The target is ribosome-binding factor A from Legionellales.

Target sequence: MSSSSKRVRRMADLIQREVSLILRQHVVDPRLQQLVITLVEMSPDLKSARILFTVPDAEMVDDVMQALTKASGFMRSQMAKTAELRYVPKLFFQYDAQLLQAERLSNLIDQVAPSAEQ

Starting nanobody, numbered sequentially along the chain: QVQLQESGGGLVQAGGSLRLSCAASGTTDPILIAGWYRQAPGKEREFVATIYLGGTANYADSVKGRFTISRDNAKNTVYLQMNSLKPEDTAVYYCAVALRLSLGDGGRYDYWGQGTQVTVSS

All structures and binding changes described here are a computational model's predictions, not experimental observations.

Problem. In the binder's CDR2, Leu53 packs against target Val61 and Tyr95, and Leu53, Gly54 and Thr56 hydrogen-bond to target Asp62. What follows from mutating leucine 53 to isoleucine, glycine 54 to leucine and threonine 56 to serine?

Solution. Predicted affinity decreases sharply, so the starting design remains the parent, the best so far and the base for further mutations. The bonds to Asp62 survive and Leu54 packs on target Glu59 and Asp62, but Ile53 trades Val61 and Tyr95 for Met65. Leaving that hydrophobic patch may be costly, as may giving up a flexible glycine.

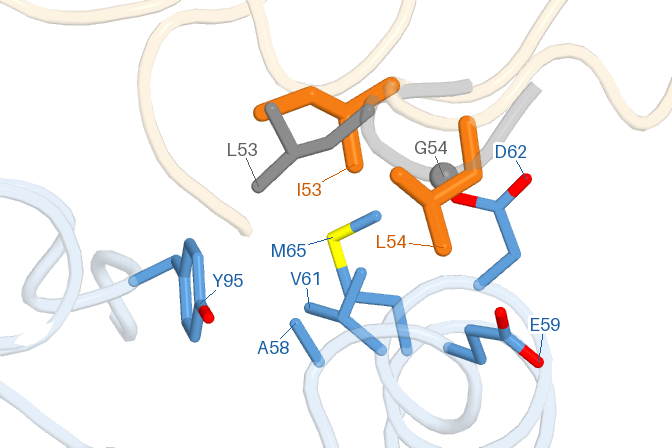
Leucine 53 to isoleucine and glycine 54 to leucine near target Val61, Asp62 and Tyr95, with old side chains gray, new ones orange and target residues blue. The close-ups each come from a single predicted structure, whose polar contacts are dashed; the description keeps to bonds found in a majority of the models.

Problem. Binder Leu103, in CDR3, lies against target Leu68, Ser72, Met75, Leu91 and Phe93, and pairs its backbone with Leu91. What if leucine 103 to isoleucine accompanies leucine 53 to serine, at the Val61 and Tyr95 patch?

Solution. By the model, this design is far less likely to bind, and the parent stays. No reliable complex emerges. Serine offers little hydrophobic surface, and isoleucine, branching next to the backbone, may fit poorly where leucine sat.

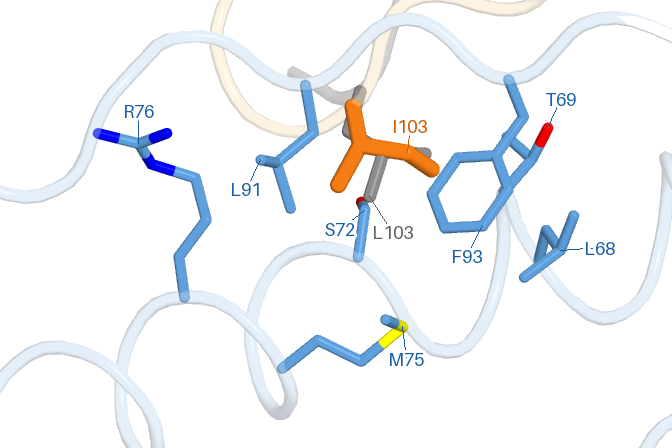
Leucine 103 to isoleucine among target Leu68, Ser72, Leu91 and Phe93.

Problem. Binder Leu32, in CDR1, rests on target Met65, while Leu103 sits between the target's helix and strand. How does a design with leucine 32 to isoleucine and leucine 103 to phenylalanine fare?

Solution. The predicted effect is negative, and the parent is kept. Both residues retain their partners, so the contacts do not explain the loss, though shape may matter.

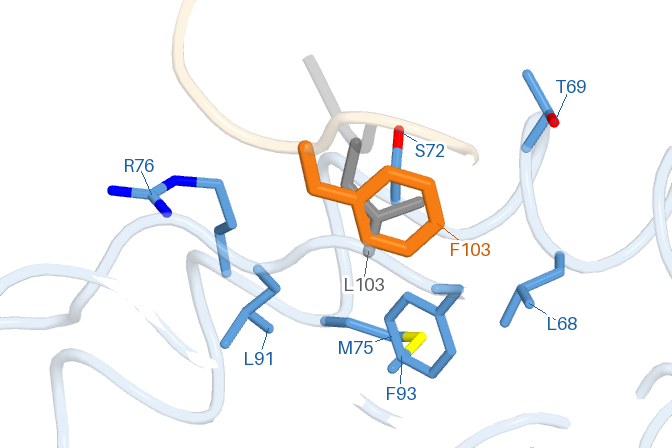
Leucine 103 to phenylalanine beside target Leu68, Met75, Leu91 and Phe93.

Problem. Binder Thr28, in CDR1, has no steady contact, and the backbone of Gly104, in CDR3, hydrogen-bonds to target Ser72. What do threonine 28 to tryptophan and glycine 104 to asparagine do?

Solution. Predicted affinity is about the same, and neither mutation is carried forward. Trp28 packs on target Gln101. Asn104 gives up Ser72, packs on target Lys90 and hydrogen-bonds to Arg76 and the Leu91 backbone. New contacts do not necessarily bring a net gain.

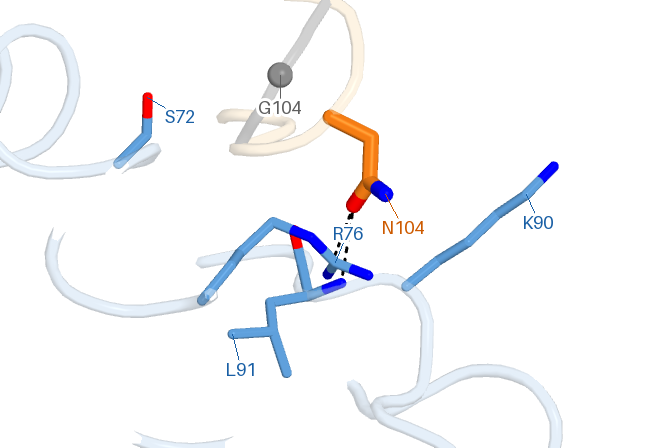
Glycine 104 to asparagine near target Ser72, Arg76, Lys90 and Leu91.

Problem. Binder Tyr52, in CDR2, covers Asp62, Met65 and Gln66 on a target helix, and Arg100, in CDR3, lies on Phe92 and Gln94 of the target strand. What comes of tyrosine 52 to leucine with arginine 100 to threonine?

Solution. This design is more likely to bind, by the model, and becomes the parent. Leu52 touches only Asp62, Thr100 keeps both strand contacts, and binder Ile33 now reaches Met65. Removing the ring may let the binder settle closer, and threonine generally suits strand-like backbones, but either mutation could be responsible.

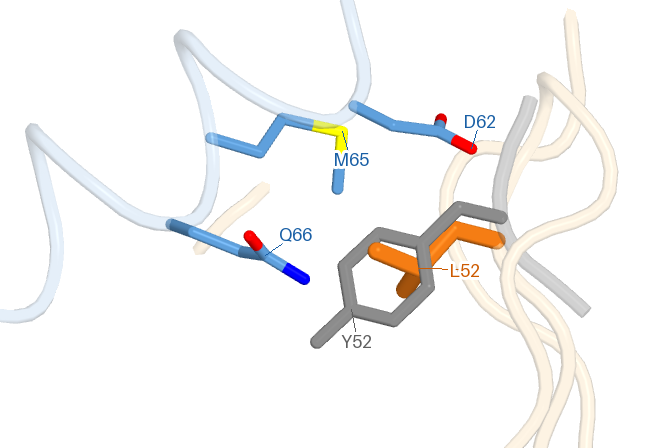
Tyrosine 52 to leucine beside target Asp62, Met65 and Gln66.

Problem. Binder Leu53 packs on target Val61 and Tyr95, and its backbone, like that of Gly55, bonds to Asp62. What is the effect of leucine 53 to aspartate plus glycine 55 to alanine?

Solution. The predicted effect is strongly negative, leaving the parent in place. The model cannot place the binder with confidence. Aspartate would bring negative charge to a hydrophobic patch beside acidic Asp62, and alanine may strain the turn.

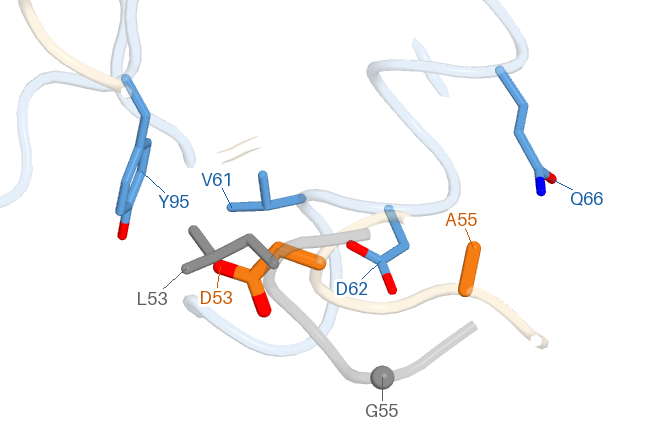
Leucine 53 to aspartate and glycine 55 to alanine, overlaid on the parent's pose near target Val61, Asp62 and Tyr95.

Problem. Binder Leu32 touches target Met65; in CDR3, Leu99 grazes target Phe93 and Gln94, and Asp105 rests on Lys90. What happens with leucine 32 to arginine, leucine 99 to aspartate and aspartate 105 to glutamate?

Solution. A large decrease in predicted affinity rules this design out, and its binding mode is uncertain. Replacing leucines with charges near nonpolar Met65 and Phe93 probably costs more than lengthening an existing acid.

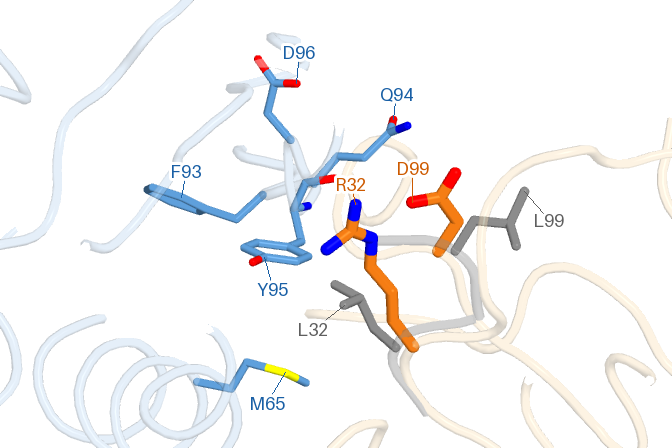
Leucine 32 to arginine and leucine 99 to aspartate, overlaid on the parent's pose near target Met65, Phe93 and Gln94.

Problem. Binder Thr56 bonds to target Asp62 through both backbone and side chain. Leu101, in CDR3, packs on target Met65 and Leu68 and pairs its backbone with Phe93. How do threonine 56 to isoleucine and leucine 101 to threonine affect the design?

Solution. By the model, it is much less likely to bind, and the parent stands. There is no dependable pose to inspect. Isoleucine lacks the hydroxyl that bonded to Asp62, and threonine may be too short and polar to replace Leu101.

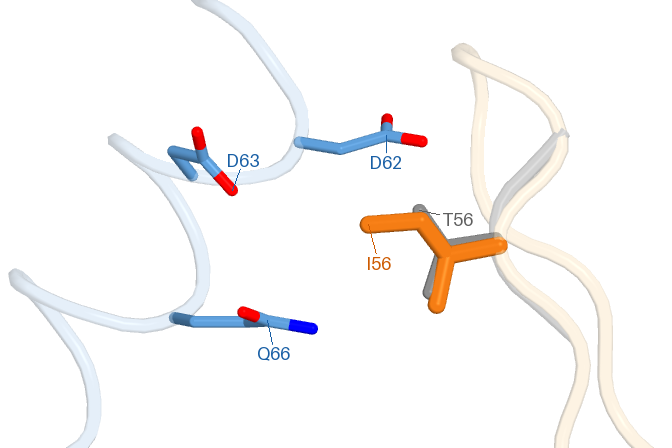
Threonine 56 to isoleucine, overlaid on the parent's pose near target Asp62, Asp63 and Gln66.

Problem. Binder Leu53 contacts target Val61 and Tyr95, Ser102 in CDR3 lies on Phe92, and Gly104 now only brushes Ser72 and Arg76. What results from leucine 53 to phenylalanine, serine 102 to asparagine and glycine 104 to serine?

Solution. Predicted affinity increases, and all three mutations enter the new parent. Binder Phe53 and Asn102 keep their predecessors' partners, Ser104 skims target Arg76, Lys90 and Leu91, and binder Leu103 gains packing on Leu91. An aromatic ring plausibly fills the patch beside Tyr95 better, although its contribution is not isolated.

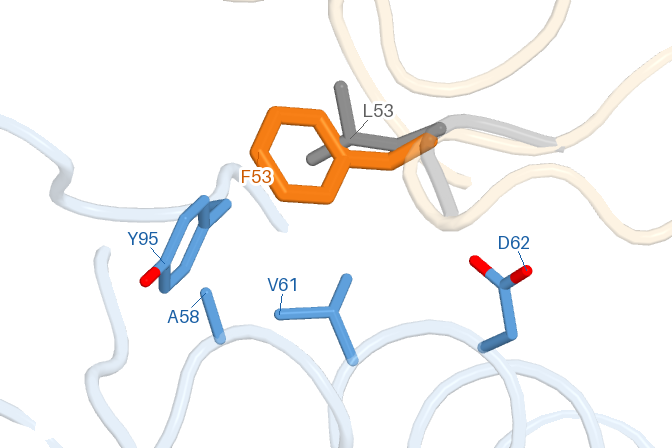
Leucine 53 to phenylalanine near target Ala58, Val61, Asp62 and Tyr95.

Problem. Binder Leu32 and Leu101 both touch target Met65, Leu101 also meets Leu68, and Leu52 rests on Asp62. What about leucine 32 to methionine, leucine 52 to valine and leucine 101 to tryptophan?

Solution. The predicted effect is large and negative, so the parent is unchanged. No convincing arrangement is found. All three replacements are hydrophobic, which points to shape; tryptophan may be too bulky where the backbone pairs with target Phe93.

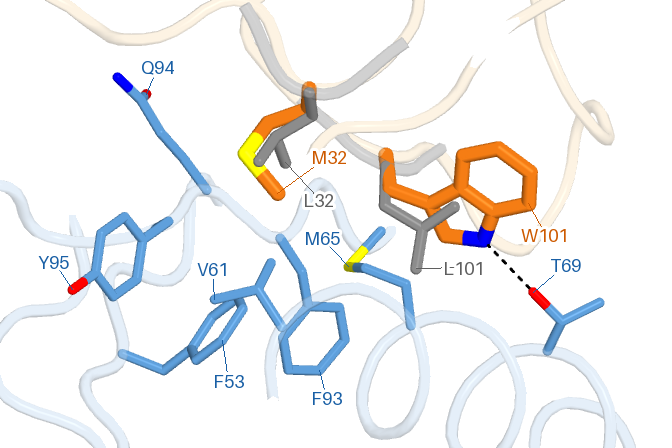
Leucine 101 to tryptophan and leucine 32 to methionine around target Met65, Phe93 and Tyr95.

Problem. Binder Gly54 and Gly55 both offer backbone hydrogen bonds to target Asp62. How does the design respond to glycine 54 to aspartate and glycine 55 to lysine?

Solution. Predicted affinity decreases steeply, and the parent keeps its glycines. The complex is not modelled with confidence. Glycine allows backbone angles that this turn may need, and Asp54 could also be repelled by target Glu59 and Asp62.

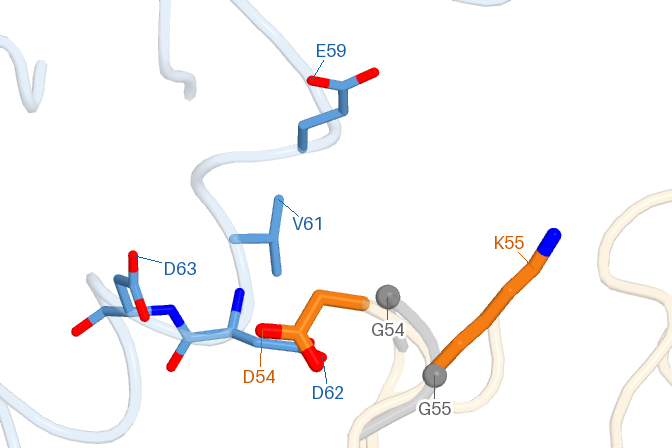
Glycine 54 to aspartate and glycine 55 to lysine, overlaid on the parent's pose near target Glu59, Asp62 and Asp63.

Problem. Binder Leu52 packs on target Asp62, and Ser104 lightly touches Arg76, Lys90 and Leu91. What do leucine 52 to asparagine and serine 104 to valine bring?

Solution. The model makes this design far less likely to bind, and it is dropped. Asn52 bonds to Asp62, Val104 packs on Lys90, and binder Phe53 reaches target Ala58. However, binder Gly55 and Thr56 lose their bonds to Asp62, suggesting that the new bond displaces a better network.

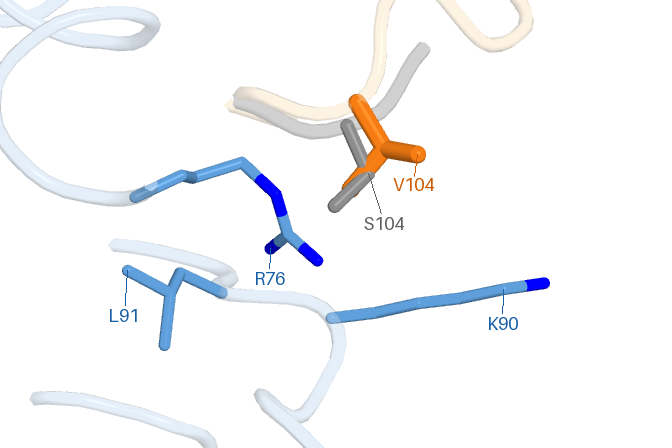
Serine 104 to valine beside target Arg76, Lys90 and Leu91.

Problem. Binder Gly55 bonds to target Asp62, and Leu103 nestles among Leu68, Ser72, Leu91 and Phe93. What follows from glycine 55 to alanine with leucine 103 to histidine?

Solution. The parent stays, as the predicted effect is strongly negative. The binder's position is unresolved. Histidine would put a polar ring in a mostly hydrophobic pocket, and alanine may again disturb the turn.

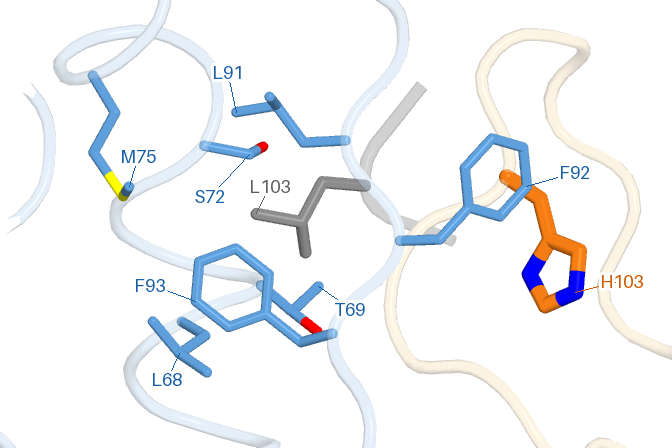
Leucine 103 to histidine, overlaid on the parent's pose among target Leu68, Leu91 and Phe93.

Problem. Binder Thr28 just grazes target Gln101, and Gly106, in CDR3, has no lasting contact. What happens with threonine 28 to isoleucine and glycine 106 to proline?

Solution. The predicted effect is positive, making this design the parent. Ile28 packs on Gln101, Arg104 and Leu105 of a second target helix, and Pro106 on target Thr69. Binder Asp29 gains a hydrogen bond to Gln101, and framework Asn76 gains one to Arg104. The broader interface probably helps, and proline may also steady CDR3.

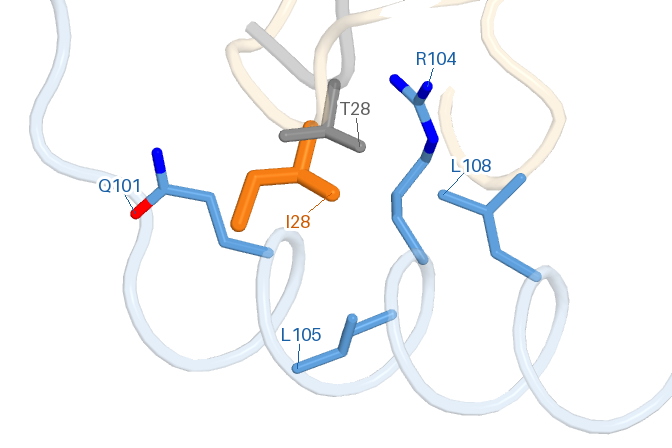
Threonine 28 to isoleucine near target Gln101, Arg104, Leu105 and Leu108.

Problem. Binder Leu32 sits on target Met65, and Thr56 packs on and bonds to Asp62. How do leucine 32 to phenylalanine and threonine 56 to serine fare together?

Solution. Predicted affinity decreases greatly, and the parent is retained. Ser56 keeps its contacts, Phe32 touches the target's Phe53, Val61, Met65 and Tyr95, and binder Leu52 reaches Met65. Yet binder Asp29 loses its bond to target Gln94, Pro30 leaves Tyr95, and Asn76 loses its bond to Arg104. The larger ring may push CDR1 out of position.

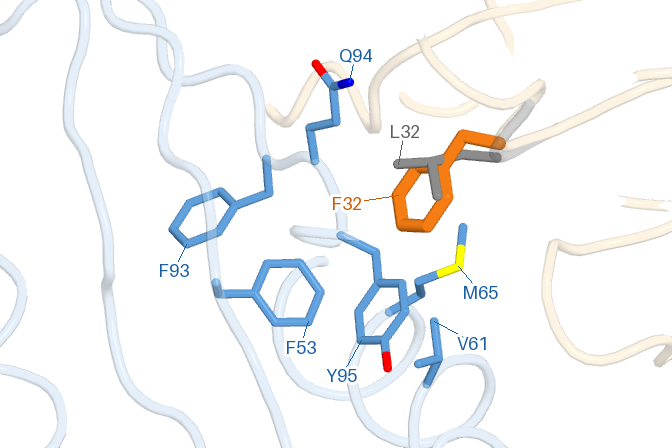
Leucine 32 to phenylalanine among target Phe53, Val61, Met65 and Tyr95.

Problem. Binder Phe53 now packs on target Val61, Tyr95 and Leu100, and binder Thr100 on Phe92. What is the result of phenylalanine 53 to methionine and threonine 100 to asparagine?

Solution. This design is less likely to bind, by the model, so the parent holds. Asn100 keeps Phe92 and adds target Gln94, but Met53 packs only on Tyr95, and binder Asn76 loses its bond to Arg104. A flexible chain seems to cover this patch less fully than a ring.

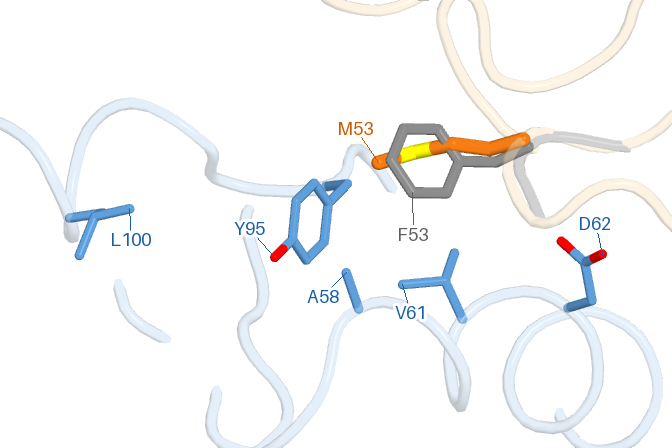
Phenylalanine 53 to methionine near target Val61, Tyr95 and Leu100.

Problem. Binder Leu32 contacts target Met65, Gly55 bonds to Asp62, and Leu103 occupies the pocket by Leu68 and Phe93. What comes of leucine 32 to serine, glycine 55 to leucine and leucine 103 to valine?

Solution. Predicted affinity shows a large decrease, and the mutations are discarded. The model settles on no trustworthy pose. Shorter side chains at 32 and 103 probably leave gaps, while leucine may strain the glycine turn.

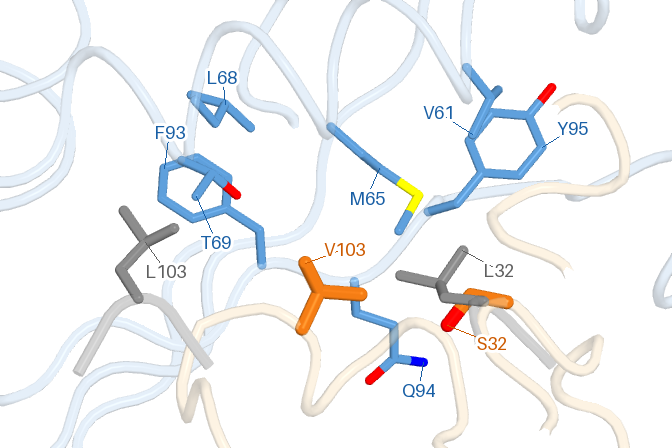
Leucine 103 to valine and leucine 32 to serine, overlaid on the parent's pose near target Met65, Leu68 and Phe93.

The best design overall carries Ile28, Leu52, Phe53, Thr100, Asn102, Ser104 and Pro106. It has a confidently modelled interface and is predicted to be far more likely to bind than the start.

Final sequence: QVQLQESGGGLVQAGGSLRLSCAASGTIDPILIAGWYRQAPGKEREFVATILFGGTANYADSVKGRFTISRDNAKNTVYLQMNSLKPEDTAVYYCAVALTLNLSDPGRYDYWGQGTQVTVSS

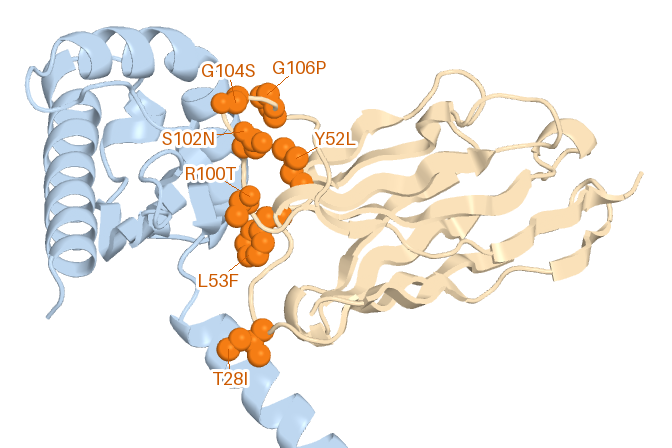
The whole final complex, with the target pale blue, the binder pale orange and side chains that differ from the start as orange spheres.

Mutations always came in groups, so preferences at single positions are inferences. The predictions favor a CDR3 that pairs its backbone with target Leu91 and Phe93, with leucines at binder 101 and 103 against Met65, Leu68 and the strand, and modest polar residues at 100 and 102 over Phe92. In CDR2 they favor Leu52, Gly54, Gly55 and Thr56 around target Asp62, and phenylalanine at 53 against Val61, Tyr95 and Leu100. They also favor Leu32 on target Met65, Asp29 bonding to Gln94 and Gln101, Ile28 against the helix bearing Arg104 and Leu105, and Pro106 on Thr69.

The predictions argue against charged or polar groups at the hydrophobic contacts, replacing the CDR2 glycines, and changing the size or branching of the leucines at 32, 101 and 103. They also discourage any added contact that costs existing hydrogen bonds, especially those to target Asp62.